Engineer: The target is an Rrf2 family transcriptional regulator from Planctomycetota.

Target sequence: MVVASGQFFSQRFSYGLHALAYVATKPAGELATLPELAEWILTVWPNASDTYLSNVVQRMARGKLLRSHRGIAGGYSLARAADKITVRDVVELLEGIETNRCGLSLDDECPVMGRCSIQRKLSKLEEGFLQALAGLTIAELANDIRATLPKKKRA

Starting minibinder sequence: SPPAERRSSFYLFLRAFSLAFLLVQDPDDEDIRRFLRRAAAAFGRKNGLDSERVYRDLLEFAAENQ

Structure prediction before any mutation:
């Protein structure tokens, strides 16, 4: 099933969320290098692109979800505590949030123009979904990954 | 508001996902069905997915989880 396969978000979001959650698994003070992230991402997707990963990671650094550290011992760390970064934050940075904003034009911005009852039900469902994503922290995802993270026995 | 080509994959998914739940609750509503097909098609185009498969998968998921 396409939806069950995790295809309901962009490839950019999938790379970003996984990279961010992996960085969050690192002990305090330790950085994740780009080669380290690429190696881990390949355990998730065998056909993963190093160039694409690099672009997404750089975008997350510019968007203040990651912090870039230059130099020989450089790499990436979280820009803030893992329990202060939510899946909603990642969606907002990498996908954008275009839903029920104040100031939208009347007809072009509503998904069901002229059907107020449908619009109200839709808005309620969408708000609930966004609230659910805001309740999922990167810390929780990192804990899940640590529990299932493959051991590096044959690297 | 941005044009359709600037709508994010997440926005299109959220619209289609929510419409699928509404359609399951009111299967005879042709407006909801039409809106769902449009959203599924836009999401499929943006992500290189077959729109009819997106449409059916969302409805199946919504039916299983209502």
């Amino acid at each position: 099933m396409v939806v069950a396969s995790g295809q309901f978000f962009s490839q950019r979001f999938s790379y970003g969320l996984h990279a961010l959650a992996y960085v969050a698994t690192k002990p305090a003070g330790e950085l994740a290098t780009l080669p380290e992230l690429a190696e881990w991402i390949l355990t998730v997707w065998p056909n993963a692109s190093d160039t694409y990963l690099s672009n997404v990671v750089q975008r997350m650094a510019r968007g203040k979800l990651l912090r870039s550290h230059r130099g020989i011992a450089g790499g990436y760390s979280l820009a803030r505590a893992a329990d202060k970064i939510t899946v909603r934050d990642v969606v907002e940075l990498l996908e954008g949030i275009e839903t029920n904003r104040c100031g939208l034009s009347l007809d072009d911005e509503c998904p069901v123009m002229g059907r107020c009852s449908i619009q109200r039900k839709l808005s309620k469902l969408e708000e609930g979904f966004l609230q659910a994503l805001a309740g999922l922290t990167i810390a929780e995802l990192a804990n899940d990954i640590r529990a299932t993270l493959p051991k590096k026995k044959r690297a | 508001s941005p044009p359709a080509e600037r709508r994010s994959s997440f926005y299109l998914f959220l619209r289609a996902f929510s419409l699928a739940f509404l359609l399951v609750q009111d299967p005879d509503d042709e407006d909801i069905r039409r809106f769902l097909r449009r959203a599924a098609a836009a999401f499929g185009r943006k992500n290189g997915l077959d729109s009819e498969r997106v449409y059916r998968d969302l409805l199946e998921f919504a039916a299983e989880n209502q």

Analyst: All structures and binding changes here come from computational prediction, not from measurement.

Engineer: The first candidate has asparagine in place of Tyr11, in the binder's first helix, where the tyrosine rests against the target's Glu98. What happens?

Analyst: The substitution is predicted to boost binding, and it becomes the baseline. Asn11 still touches Glu98 and adds hydrogen bonds to the target backbone at Glu95, Gly96 and Glu98. A short polar side chain probably suits this exposed stretch of backbone better than a bulky ring.

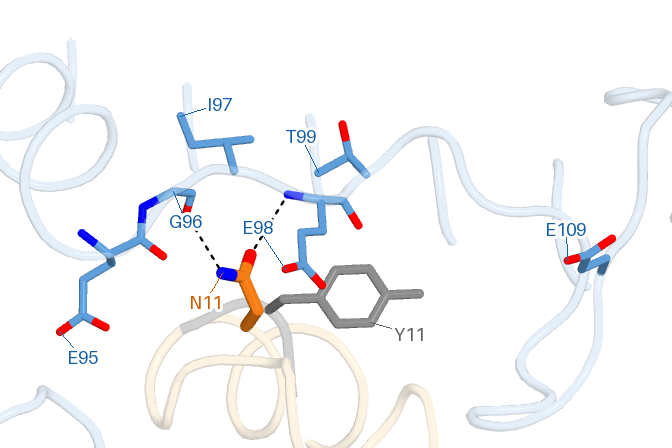
Asparagine (orange) in place of the binder's Tyr11 (gray), with target residues in blue, including Glu95, Gly96 and Glu98. Only one of the repeated predictions is pictured each time, with dashes for its possible hydrogen bonds; the text follows the consensus of the predictions, so the two can differ.

Engineer: Farther along that helix, Phe21 only grazes the target's Leu125. What about glutamine in place of Phe21?

Analyst: This candidate is expected to be a stronger binder, so Gln21 joins Asn11 in the baseline. Glutamine settles against Leu125, and the binder's Phe13 gains contact with the target's Phe129. The slimmer, more flexible side chain may let the helix seat more closely.

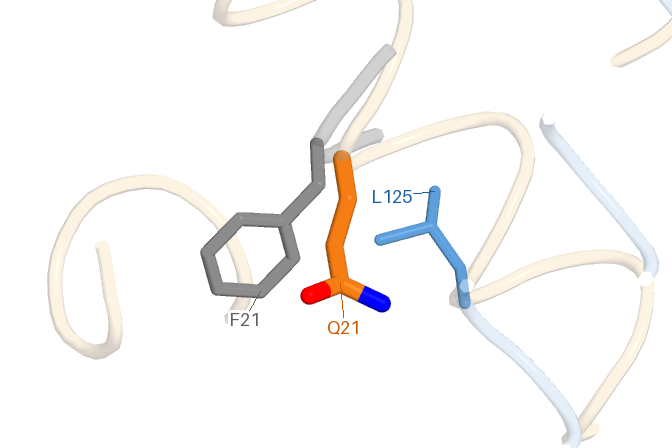
Glutamine in place of the binder's Phe21, with the target's Leu125.

Engineer: In the binder's third helix, Leu58 lies against the target's Phe8. How does valine in place of Leu58 fare?

Analyst: It is predicted to weaken binding, and leucine stays. Val58 has no lasting contact with the target, probably because it is too short to reach the ring. Elsewhere, the binder's Ala4 meets the target's Leu106, and the binder's Phe35 trades the target's Val112 for Leu104, evidently without making up the loss.

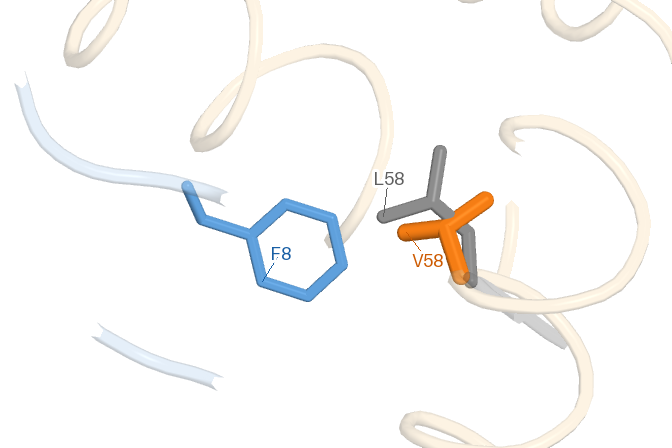
Valine in place of the binder's Leu58, with the target's Phe8.

Engineer: Ser18, in the binder's first helix, touches the target's Leu125. What does alanine in place of Ser18 do?

Analyst: Predicted binding is about the same, so the baseline keeps serine. Ala18 touches both Leu122 and Leu125 of the target, while the binder's Phe35 loses the target's Val112. The serine hydroxyl appears dispensable beside these leucines.

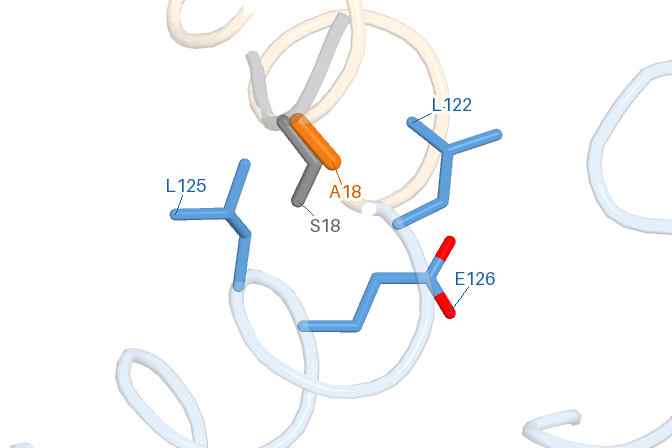
Alanine in place of the binder's Ser18, with the target's Leu122, Leu125 and Glu126.

Engineer: And methionine in place of Asn47? That asparagine, in the binder's second helix, has no consistent partner on the target.

Analyst: Binding is expected to hold level, and the substitution is not kept. Met47 reaches the target's Phe8, and the binder's Ser9 and Asn11 gain hydrogen bonds to the target backbone. However, the binder's Leu58 loses Phe8, so one hydrophobic contact may simply replace another.

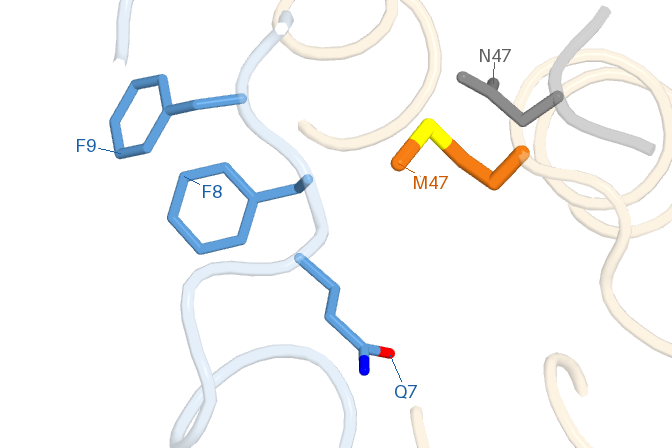
Methionine in place of the binder's Asn47, with the target's Gln7, Phe8 and Phe9.

Engineer: In the baseline, the binder's Asn11 touches the target's Glu98 and hydrogen bonds to the backbone of Gly96 and Glu98. What about aspartate in place of Asn11?

Analyst: No real change in binding is predicted, and asparagine remains. Asp11 keeps only the hydrogen bond to the Glu98 backbone. This suggests that a compact polar residue able to reach the backbone is enough, and the bond to Gly96 is optional.

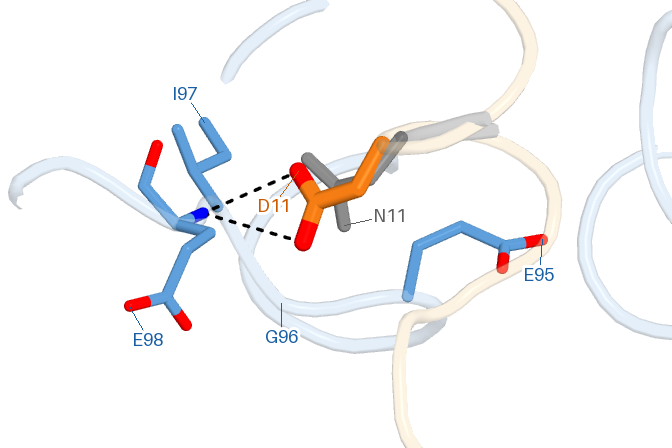
Aspartate in place of the binder's Asn11, with the target's Glu95, Gly96, Ile97 and Glu98.

Engineer: Leu22, in the binder's first helix, nestles among the target's Lys121, Leu122 and Leu125. What follows from valine in place of Leu22?

Analyst: That is predicted to diminish binding, so Leu22 is retained. Valine touches only Lys121, and the salt bridge from the binder's Asp31 to the target's Arg115 also disappears. Being hydrophobic is apparently insufficient here, as leucine's extra length seems necessary to reach the two target leucines.

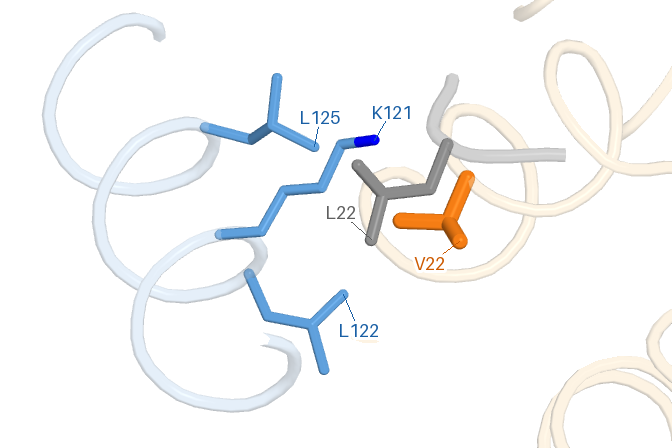
Valine in place of the binder's Leu22, with the target's Lys121, Leu122 and Leu125.

Engineer: Returning to the binder's contact between Leu58 and the target's Phe8, how does alanine in place of Leu58 compare with the baseline?

Analyst: The candidate is expected to be a weaker binder and is set aside. Ala58 makes no stable target contact, and nothing else is gained or lost. Since valine and alanine both give up Phe8, the likeliest explanation is that this position needs enough length to reach that ring.

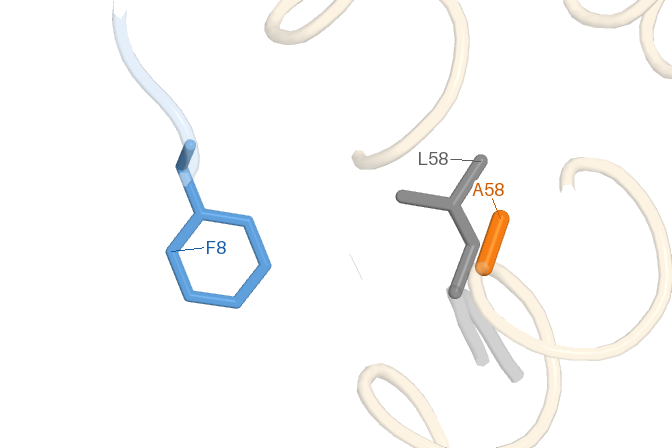
Alanine in place of the binder's Leu58, with the target's Phe8.

Engineer: Leu49 sits in the loop between the binder's second and third helices, with no persistent target contact in the baseline. What about arginine in place of Leu49?

Analyst: It is predicted to strengthen binding, and Arg49 is carried forward with Asn11 and Gln21. Arginine hydrogen bonds to the backbone of the target's Gln7. The binder's Phe61 also gains the target's Ala4 and Ser5, and its Asn65 gains the target's Met1, though its Phe10 loses the target's Phe9. A long hydrogen bond donor may help hold the target's N-terminal segment against the third helix.

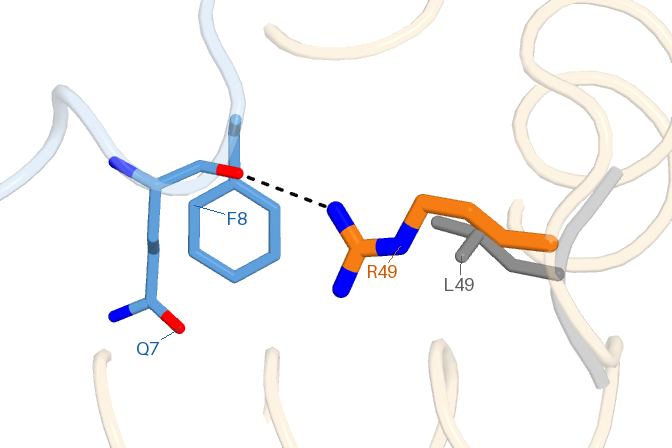
Arginine in place of the binder's Leu49, with the target's Gln7 and Phe8.

Engineer: Arg7, in the binder's opening loop, leans on the target's Glu98 and forms a salt bridge with it. What comes of tyrosine in place of Arg7?

Analyst: Predicted binding hardly moves, so Arg7 stays. Tyrosine still lies against Glu98, without the charge pairing. The binder's Arg15 gains a hydrogen bond to the target's Arg101 backbone, and the binder's Arg38 pairs with the target's Asp107. These may compensate, or the original bridge may contribute little.

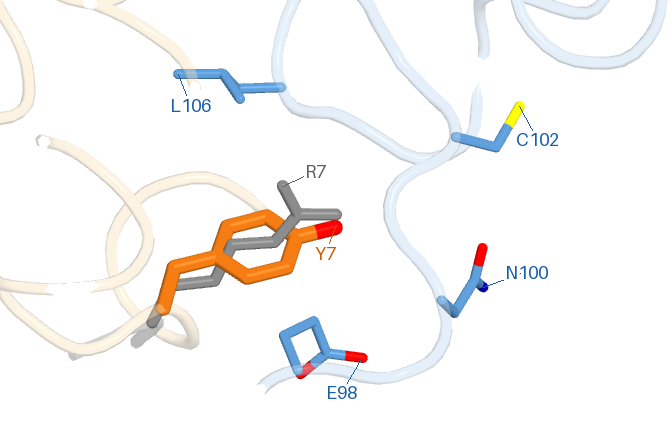
Tyrosine in place of the binder's Arg7, with the target's Glu98, Asn100, Cys102 and Leu106.

Engineer: Ser9 begins the binder's first helix, and its backbone hydrogen bonds to the target's Glu95. How about glutamine in place of Ser9?

Analyst: This candidate is expected to bind about as well as the baseline, which stands. Gln9 instead hydrogen bonds to the target backbone at Phe8 and Phe9 and touches the target's Ser10. The binder's Phe10 regains the target's Phe9, and its Arg15 meets the target's Gly103. The contacts do not explain why these additions bring no benefit.

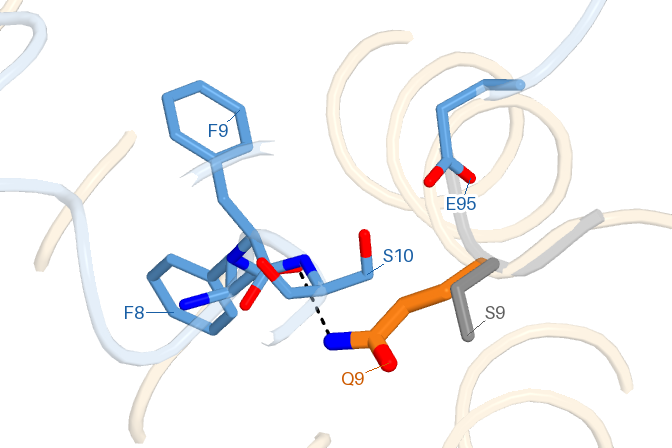
Glutamine in place of the binder's Ser9, with the target's Phe8, Phe9, Ser10 and Glu95.

Engineer: What about arginine in place of Pro2, near the binder's N-terminus, where proline has no regular contact with the target?

Analyst: Binding is predicted to be essentially unchanged, and proline is kept. Arg2 finds no lasting partner either, so its charge probably adds nothing to the interface.

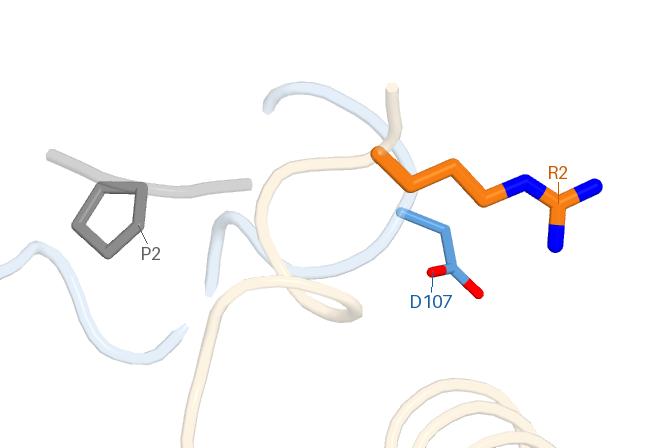
Arginine in place of the binder's Pro2, with the old binder laid onto the new pose and the target's Asp107 shown.

Engineer: Asp29, in the loop after the binder's first helix, forms a salt bridge with the target's Arg115. What does asparagine in place of Asp29 do?

Analyst: It leaves predicted binding much as it is and is not adopted. The neutral Asn29 loses the bridge and has no other firm contact. The binder's Asp31 also pairs with Arg115, which may make a second negative charge redundant.

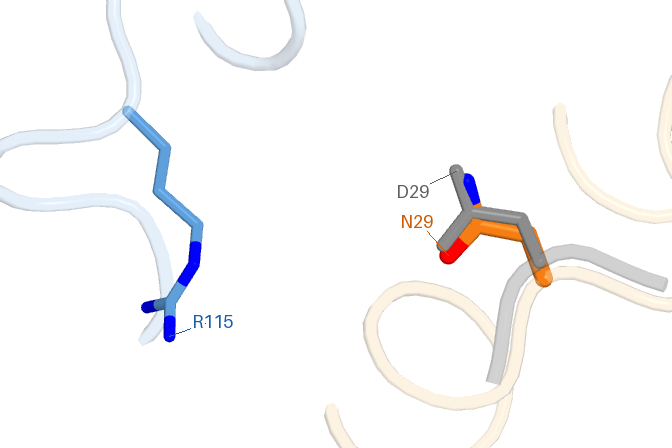
Asparagine in place of the binder's Asp29, with the target's Arg115.

Engineer: Pro3, in the binder's opening loop, has no sustained target contact. How does aspartate in place of Pro3 turn out?

Analyst: Expected binding is similar, so the baseline holds. Asp3 does not engage the target, and the binder's Arg7 loses its salt bridge to the target's Glu98. That is another hint that this bridge carries little weight.

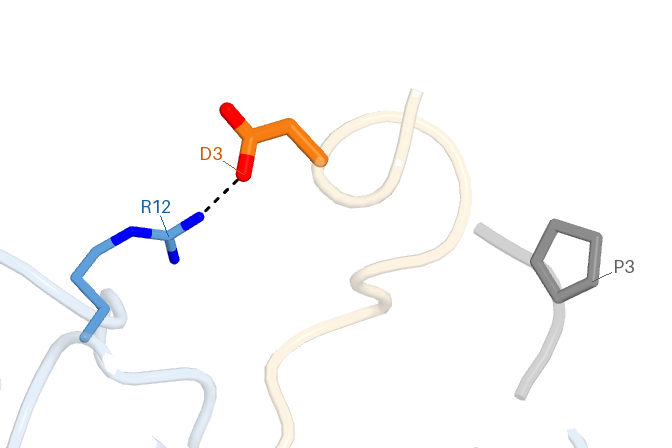
Aspartate in place of the binder's Pro3, with the old binder laid onto the new pose and the target's Arg12 shown.

Engineer: The binder's Ser18 still sits against the target's Leu125. What happens with leucine in place of Ser18?

Analyst: It is predicted to weaken binding sharply, and serine stays. Leu18 touches the target's Leu125 and Glu126, but contacts fail farther along the helix. The binder's Phe10 loses its backbone hydrogen bond to the target's Glu95 and its contact with Leu130, while the binder's Phe13 loses the target's Phe129. Since serine and alanine both fit, the larger side chain probably wedges the helix away from the target.

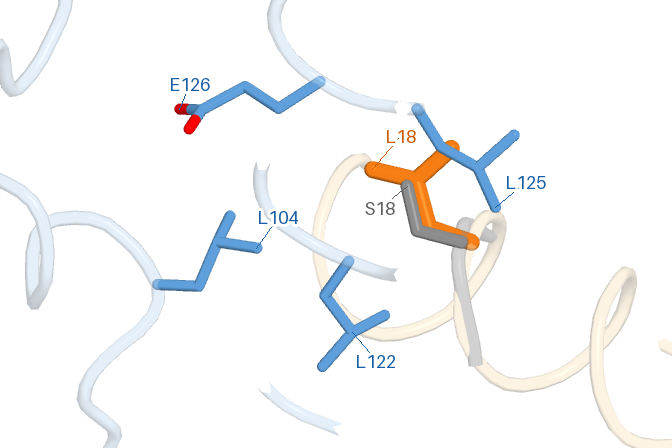
Leucine in place of the binder's Ser18, with the target's Leu104, Leu122, Leu125 and Glu126.

Engineer: Asp57, in the binder's third helix, rests on the target's Phe8. And glutamate in place of Asp57?

Analyst: The prediction is for comparable binding, so aspartate remains. Glu57 keeps the same charge and the same contact with Phe8, and there seems to be room for its extra carbon.

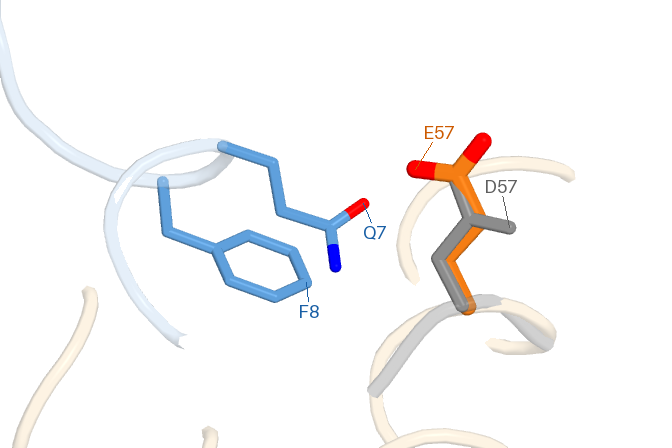
Glutamate in place of the binder's Asp57, with the target's Gln7 and Phe8.

Engineer: Arg15, in the binder's first helix, touches the target's Leu122 and forms a salt bridge with Glu126. What about glutamate in place of Arg15?

Analyst: Binding is predicted to stay about level, and the substitution is not taken up. Glu15 only brushes the target's Arg101, Leu122 and Glu126. Tolerance of a reversed charge suggests that this bridge matters little, perhaps because surrounding water screens it.

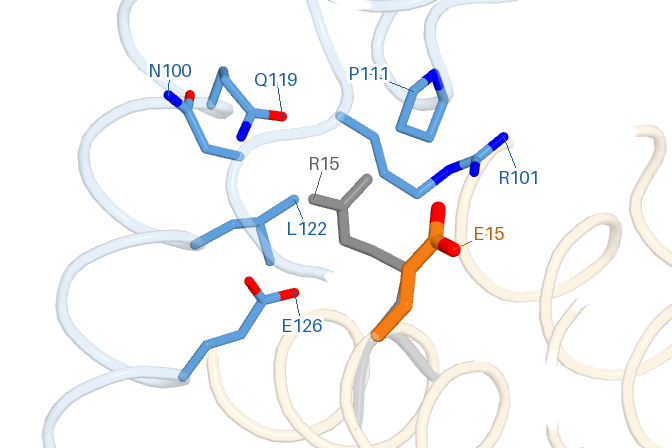
Glutamate in place of the binder's Arg15, with target residues including Arg101, Leu122 and Glu126.

Engineer: Which design comes out best overall?

Analyst: The one with asparagine in place of Tyr11, glutamine in place of Phe21 and arginine in place of Leu49. It is expected to be a far stronger binder than the starting design, and its interface is predicted with confidence.

Final sequence: SPPAERRSSFNLFLRAFSLAQLLVQDPDDEDIRRFLRRAAAAFGRKNGRDSERVYRDLLEFAAENQ

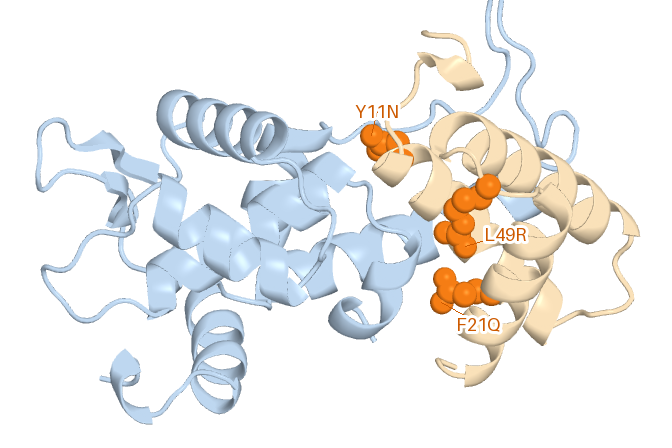
The whole final complex, with the target in pale blue, the binder in pale orange and the side chains that differ from the start as orange spheres.

Engineer: So what does this target want from a binder?

Analyst: The predictions favor a first helix seated closely on the target's hydrophobic patch of Leu122, Leu125, Phe129 and Leu130. The binder's Phe10, Phe13 and Leu14 cover much of that patch, although no candidate tests them directly. Along the same helix, the favored choices are leucine's reach at position 22, a small serine or alanine at 18, glutamine over phenylalanine at 21, and a short polar side chain at 11 that can hydrogen bond to the target backbone around Glu98.

At the target's N-terminal segment, they favor leucine at binder position 58 against the target's Phe8, and arginine at binder position 49 reaching the target's Gln7 backbone. The salt bridges from the binder's Arg7, Arg15 and Asp29 each appear dispensable when removed singly, and the charges tried at positions 2 and 3 offer no predicted gain. The things to avoid are shorter side chains at binder positions 22 and 58 and, above all, bulk at position 18.